The target is a DsrH family protein from Methanothrix, or possibly one domain of it. Its binding site was a largely nonpolar surface formed by a helix, neighboring strands and loops.

Target sequence: MGPVVFLVDSPPYSYERAFGALNAAAVCLPIGSAVALYADGVYLALADQRGHLAGLLYAYPEIDVFAHEPSMAERGLLSCDLLDRVEMLDDLEFVERIKSFRAMVVM

Starting minibinder, 82 residues: MESSRERMIKIFRKNRNRAIKVIYFLKIFVKAEEEGDEDLLEVFYEVISVASKKDKDVFKEFYKAFSDVGVDEFFEIFEELQ

Folding the sequences together gives this model.
Amino acid sequence: MGPVVFLVDSPPYSYERAFGALNAAAVCLPIGSAVALYADGVYLALADQRGHLAGLLYAYPEIDVFAHEPSMAERGLLSCDLLDRVEMLDDLEFVERIKSFRAMVVM
Amino acid sequence: MESSRERMIKIFRKNRNRAIKVIYFLKIFVKAEEEGDEDLLEVFYEVISVASKKDKDVFKEFYKAFSDVGVDEFFEIFEELQ
């Protein structure tokens, strides 16, 4: 038995994929679930989330969220106001964290 | 006789948030089936087995609707209701 990680790495209009990932992760909570943010998916880490994404983040605090720090740096996001719940991981930490899950779903 | 569309509408009206989350899970489940990803399906069967009764019931109703009308029509209906 092991947790499921949902990888969000979509281009600038990935709002719907982040929305889908959080919804699916919520269903998987009984066995454990996480959302991994990579490339353009890292915009979910910003504190100023809008609308339905903000609602989902509030409703499901049990979903682990972690972000690829180099992706954040490449986009200039490390100086932004970030969500406290999002764990920032370097390249090696990110890969090792992903490997620790029983299954990974690319959104 | 109640159509798959009418059943989907009723589920959305009863609990929209549950309907939405379960449909996104179903979307991934169906993709895993289409790709023959048996390892991922095993995990998803475990998710369903330990899910709340309300989540299980909604999943079963949506999966039946999906099976009845096919993938294209099912997700067109979802897009209309979203």
């Amino acid at each position: 038995m092991g947790p499921v990680v949902f990888l969000v790495d979509s281009p600038p209009y990935s709002y719907e994929r982040a929305f889908g990932a959080l919804n699916a992760a919520a269903v998987c909570l009984p066995i454990g679930s996480a959302v991994a943010l990579y490339a353009d998916g890292v915009y979910l880490a910003l504190a100023d989330q809008r609308g339905h994404l903000a609602g989902l983040l509030y409703a499901y605090p049990e979903i682990d969220v972690f972000a690829h720090e180099p992706s954040m740096a490449e986009r200039g996001l490390l100086s932004c106001d970030l969500l406290d719940r999002v764990e920032m991981l370097d390249d090696l930490e990110f890969v090792e964290r992903i490997k620790s899950f029983r299954a990974m779903v690319v959104m | 006789m109640e159509s798959s569309r009418e059943r989907m509408i009723k589920i959305f009206r009863k609990n929209r948030n549950r309907a939405i989350k379960v449909i996104y899970f179903l979307k991934i489940f169906v993709k895993a089936e289409e790709e023959g990803d048996e390892d991922l399906l095993e995990v998803f069967y475990e998710v369903i087995s330990v899910a709340s009764k309300k989540d299980k019931d909604v999943f079963k109703e949506f999966y039946k609707a999906f099976s009845d009308v096919g993938v294209d029509e099912f997700f067109e209906i979802f897009e209309e209701l979203q």

All structures and outcomes here were computed from modelled interfaces, not measured. Every mutation was in the binder, whose second and third helices faced the target.

Round 1 tried V22L+F25Y+F44L. Binder F25 lay against target V27 and C28, while V22 grazed target V27 and F44 grazed target V105. The variant came out far behind in the prediction. Y25 kept its partners, L22 settled against target V27, and L44 had no steady contact. A hydroxyl may suit this nonpolar patch poorly, though the contacts left the cause unclear.

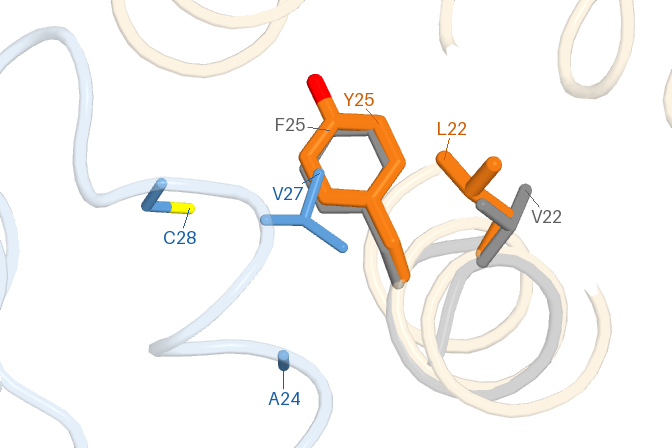
F25Y and V22L near target A24, V27 and C28, with old side chains gray, new ones orange and target residues blue. The close-ups each come from a single predicted structure, whose polar contacts are dashed; the discussion ignores those that don't recur across predictions.

Round 2 made F25L+V43E+V47L. Besides F25, this changed V43, which leaned on target R102, and V47, which sat against target V27, C28 and I31. The predicted loss was large, and no reliable binding pose emerged. Reshaping the nonpolar center while adding a charge may have spoiled the fit.

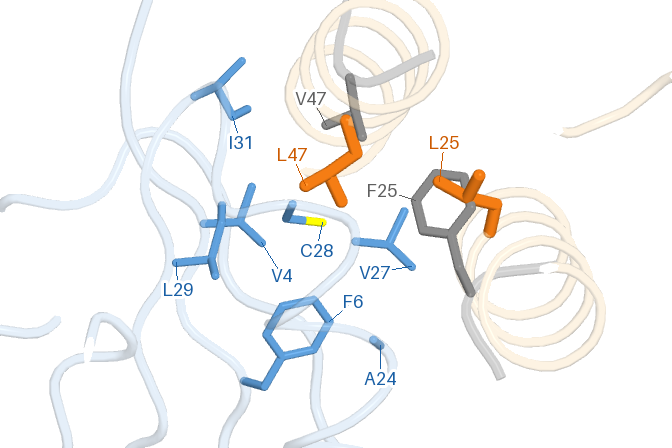
F25L and V47L overlaid on the earlier pose, near target V27, C28 and I31.

In round 3, V22K+E42D+E46F altered V22, at the fringe of target V27, and two glutamates. E42 brushed target R102, while E46 formed a salt bridge with it and touched target I31. Binding was predicted to be much weaker, with no dependable pose. Phenylalanine cannot form a salt bridge, a plausible contributor.

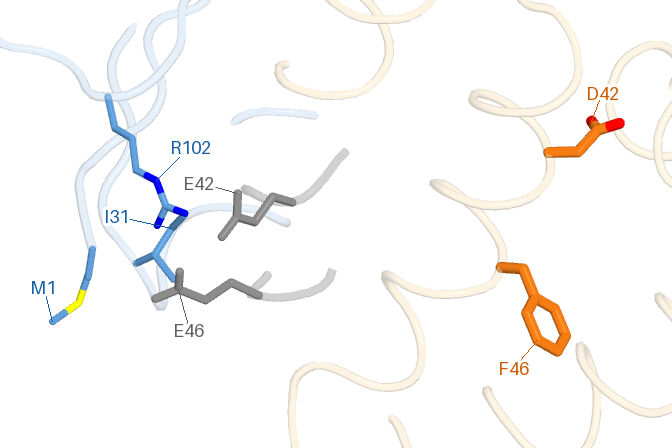
E46F and E42D overlaid on the earlier pose, near target I31 and R102.

Round 4, I20E+V43E+V47M, replaced I20, which rested on target F19, along with both valines from round 2. It was predicted to diminish binding sharply, and the binder could not be placed with confidence. Charged groups may have been costly where hydrocarbon had met the target.

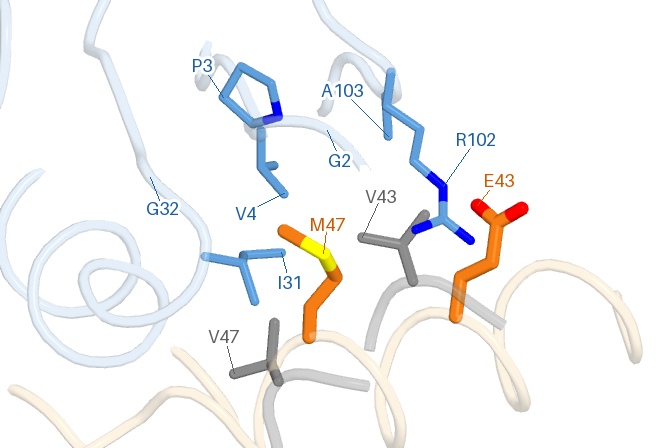
V47M and V43E overlaid on the earlier pose, near target V4, I31 and R102.

Round 5 combined I20N+F25R+I28A. Binder I20 and F25 covered target F19, V27 and C28, and I28 reached target F6, V105 and M107. The design fell far behind in the prediction and had no credible pose, probably because so much hydrophobic contact was removed at once.

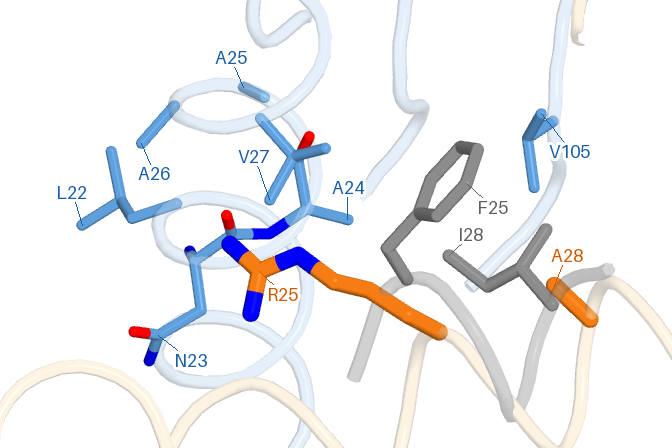
F25R and I28A overlaid on the earlier pose, near target A24, V27 and V105.

Round 6 tested V43D+V47M+V50Y along the third helix, where V43 met target R102, V47 the patch around target C28, and V50 the edges of target P30 and I31. A large predicted loss followed, with the pose uncertain. The bulkier side chains may have held the helix away.

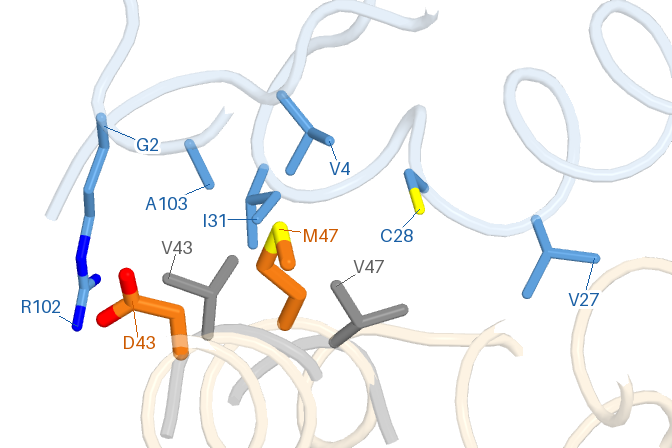
V47M and V43D overlaid on the earlier pose, near target C28, I31 and R102.

Round 7 paired V47M with changes elsewhere, as Y24Q+L40D+V47M. Binder Y24 lay across target F19, G20 and N23, and L40 touched target V105. This variant was predicted to bind far more weakly and found no convincing pose. Glycine leaves room for a flat ring, which glutamine would presumably replace poorly.

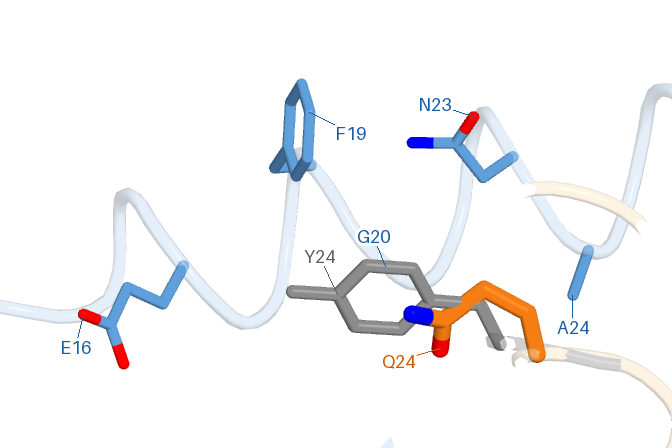
Y24Q overlaid on the earlier pose, near target F19, G20 and N23.

Round 8 introduced K21E+L40F+E42I. Binder K21 ran along target N23 and V27, L40 met target V105, and E42 skimmed target R102. The prediction put it far behind. E21 hydrogen-bonded to target Y60, F40 reached target V4 and F6 as well, and I42 rested on target R102. However, binder E46 lost its salt bridge, which the new contacts perhaps could not offset.

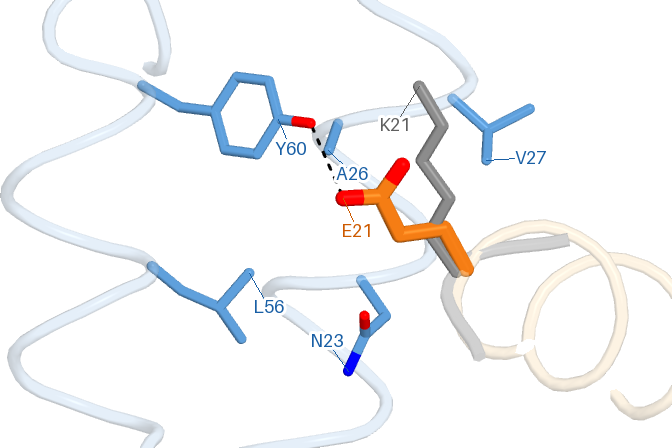
K21E near target N23, V27 and Y60.

Round 9 was K21H+I28W+E46V, changing the lysine beside target N23 and V27, the isoleucine on target F6, V105 and M107, and the glutamate paired with target R102. Predicted binding dropped steeply, leaving no trustworthy pose. An oversized tryptophan or the missing charge could have been responsible.

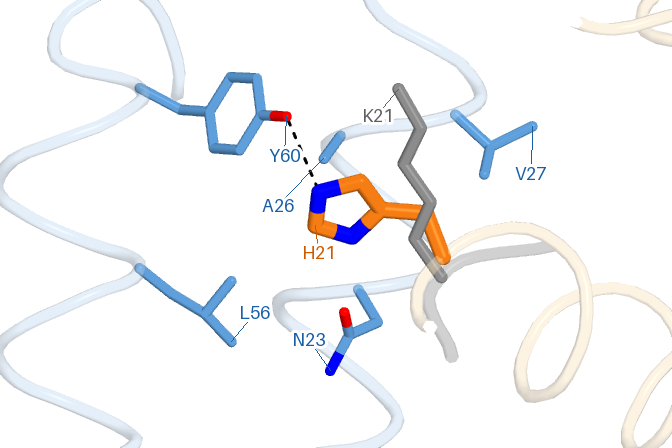
K21H near target N23, V27 and Y60.

Round 10 made I20Y+K31R+V43T. Binder I20 touched target F19, K31 grazed target V106, and V43 touched target R102. It came out about level in the prediction, so the starting design remained the running best. Y20 stayed on target F19, R31 hydrogen-bonded to the target V106 backbone, and T43 to target R102. Such bonds may only repay the cost of displacing water.

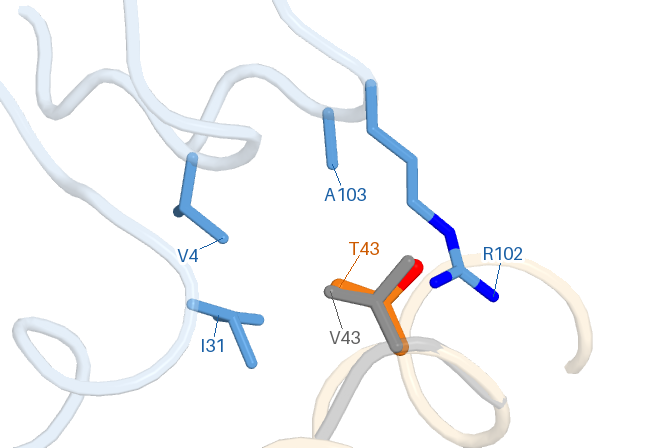
V43T near target I31, R102 and A103.

Round 11 tried Y24W+V47A+V50K. Binder Y24 covered target F19, G20 and N23, V47 met target V27, C28 and I31, and V50 brushed target P30 and I31. The variant was predicted to bind more tightly and became the running best. W24 extended to target E16, A47 kept target C28 and I31, and K50 remained peripheral. Binder K21 also gained target A26, and F44 gained target C28. A broader ring and a smaller residue at 47 may together have seated the helices better.

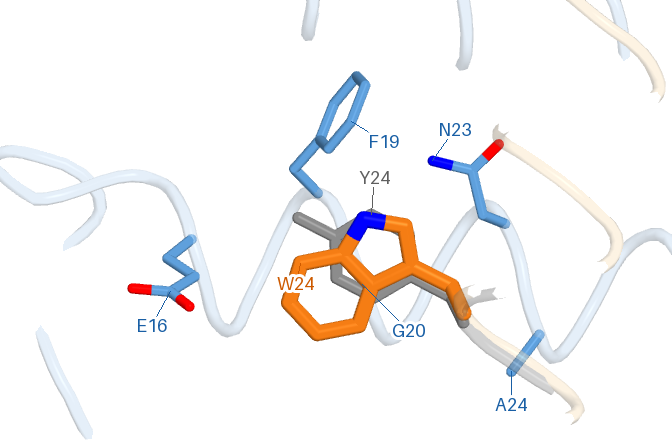
Y24W near target E16, F19, G20 and N23.

On that background, round 12 added I28V+K31Q+F44L. Binder I28 sat on target F6, V105 and M107, K31 grazed target V106, and F44 touched target C28 and V105. This brought a predicted gain and a new running best. V28 kept the same partners, Q31 and L44 made no steady contact, and binder W24 now reached target M107. Trimming may have allowed a closer fit, but F44L had also appeared in round 1, and no mutation could be credited alone.

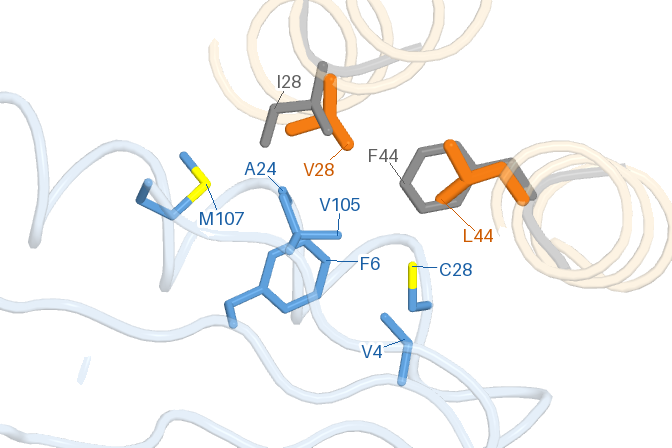
I28V and F44L near target F6, C28, V105 and M107.

Round 13, I20V+E46F+A47M, changed the residues on target F19, on target R102 and I31, and on target C28 and I31, respectively. It trailed the running best badly in the prediction, without a reliable pose. Removing the salt bridge and enlarging position 47 were both likely suspects.

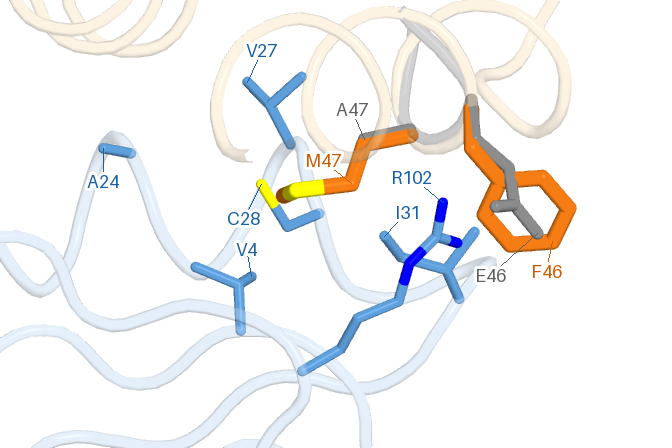
A47M and E46F overlaid on the earlier pose, near target C28, I31 and R102.

Round 14 tested E42S+V43I+I48R. By then binder E42 also formed a salt bridge with target R102, V43 touched target R102 and A103, and I48 skimmed target V27. The set was predicted to diminish binding greatly. I43 added target P3 and R48 had no steady partner. S42 hardly reached the target arginine, so the lost charge pair may have mattered.

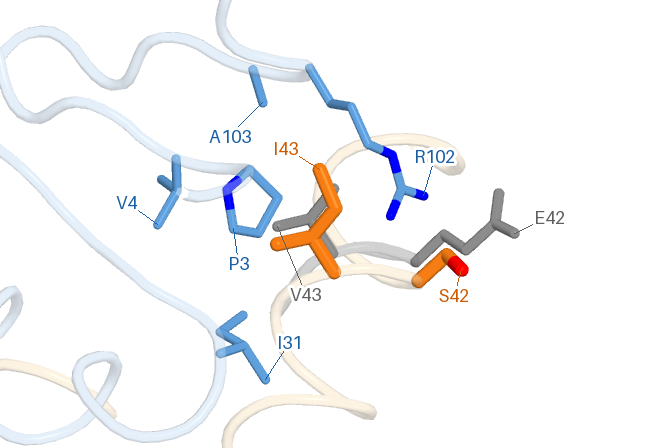
V43I and E42S near target P3, R102 and A103.

Round 15 made F29Y+A51S+K54P. Binder F29 and K54 had no steady target contact, and A51 brushed target V27 and P30. Predicted binding was essentially unchanged, and the running best stood. S51 hydrogen-bonded to the target V27 backbone, while Y29 and P54 stayed off the interface, suggesting a tolerant periphery.

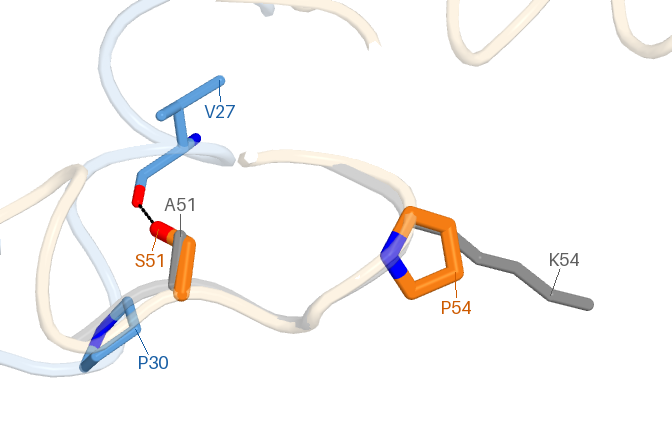
A51S and K54P near target V27 and P30.

In round 16, F25V+E42R+K50L replaced the ring on target V27 and C28, a glutamate bridging to target R102, and a lysine by then resting on target I31. The result was a large predicted loss. V25 touched target A24 and V27 but no longer C28, R42 lost steady contact, and L50 only grazed the target. Shorter reach and repulsion between arginines probably contributed.

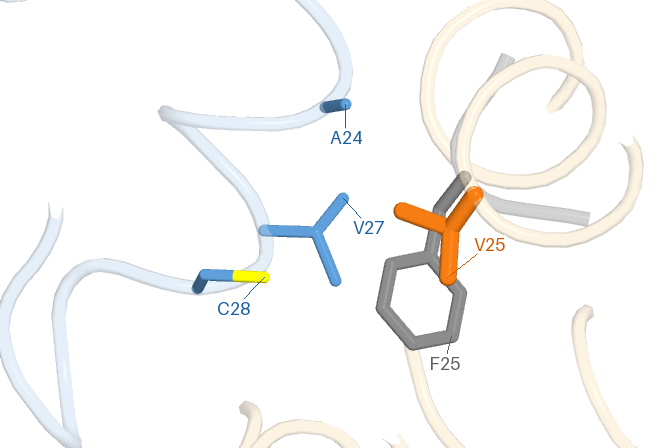
F25V near target A24, V27 and C28.

Round 17 tried F25I+V43I+E46A, at positions touching target V27 and C28, R102 and A103, and I31 and R102, respectively. It was predicted to bind much more weakly, with no secure pose. Losing both the ring and a salt bridge may explain this.

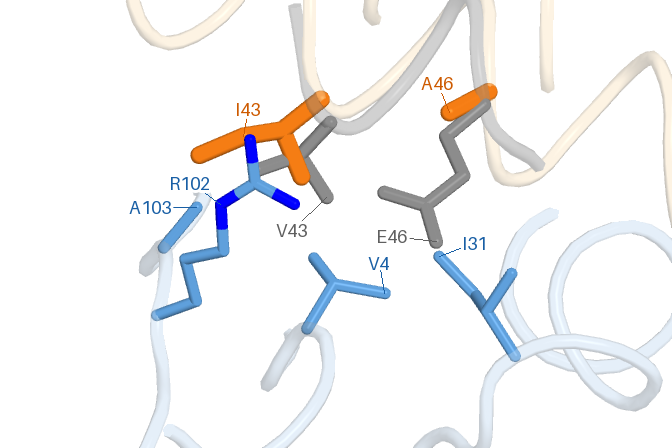
V43I and E46A overlaid on the earlier pose, near target I31, R102 and A103.

Round 18, I20T+F25N+V43L, altered the side chains on target F19, on target V27 and C28, and on target R102 and A103. It landed far behind in the prediction, its placement unresolved. Small polar residues presumably covered the hydrophobic surface poorly.

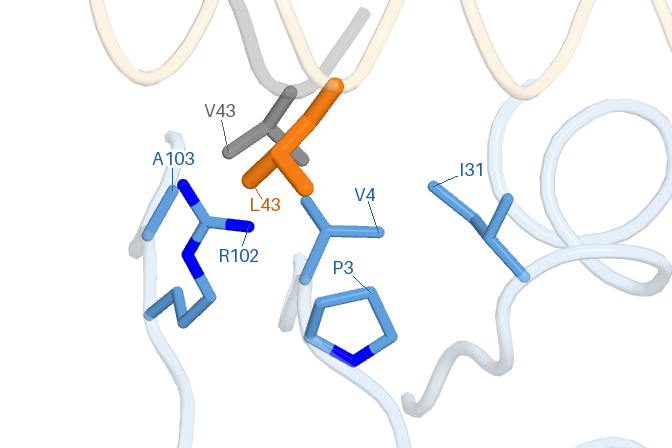
V43L near target P3, R102 and A103.

Round 19 combined I20A+A47D+I48K. Binder I20 rested on target F19, A47 on target C28 and I31, and I48 grazed target V27. The predicted loss was large, and the binder adopted a different pose. A20 met target E16, D47 met target V27, and K48 had no steady contact. The nonpolar patch may have been unable to accommodate aspartate's charge.

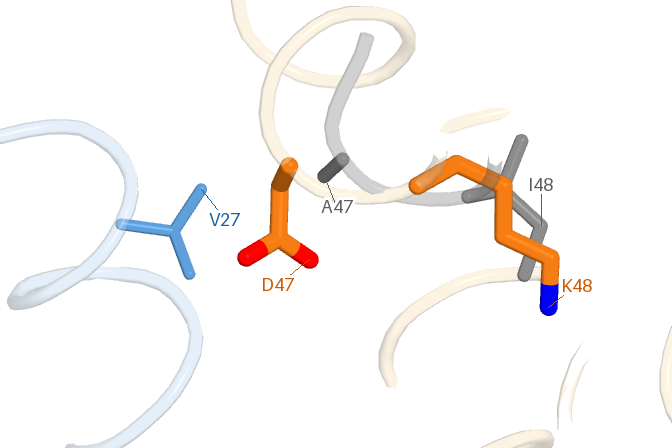
A47D and I48K near target V27, with the old binder overlaid on the new pose.

The best design overall came from round 12 and carried Y24W+I28V+K31Q+F44L+V47A+V50K. It came out ahead of the start in the prediction, with a confidently modelled interface.

Final sequence: MESSRERMIKIFRKNRNRAIKVIWFLKVFVQAEEEGDEDLLEVLYEAISKASKKDKDVFKEFYKAFSDVGVDEFFEIFEELQ

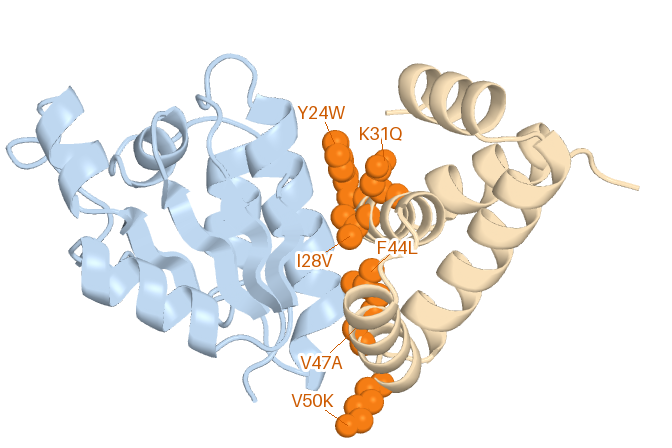
The final complex, with the target pale blue, the binder pale orange and side chains that differ from the start as orange spheres.

Because mutations always came in groups, the preferences of single positions remain inferences. On the binder's second helix, the predictions favored a sizeable residue at 20 against target F19, a broad aromatic at 24 over target G20, phenylalanine at 25 on target V27 and C28, and a modest branched hydrophobe at 28 on target F6, V105 and M107. Binder K21 and L40 supported this core. On the third helix, they favored glutamates at 42 and 46 around target R102, a compact uncharged residue at 43, and a small nonpolar one at 47 against target C28 and I31. They argued against replacing binder F25 or E46, enlarging 43 or 47, or putting acidic residues at either, and extra hydrogen bonds at the rim brought no predicted gain.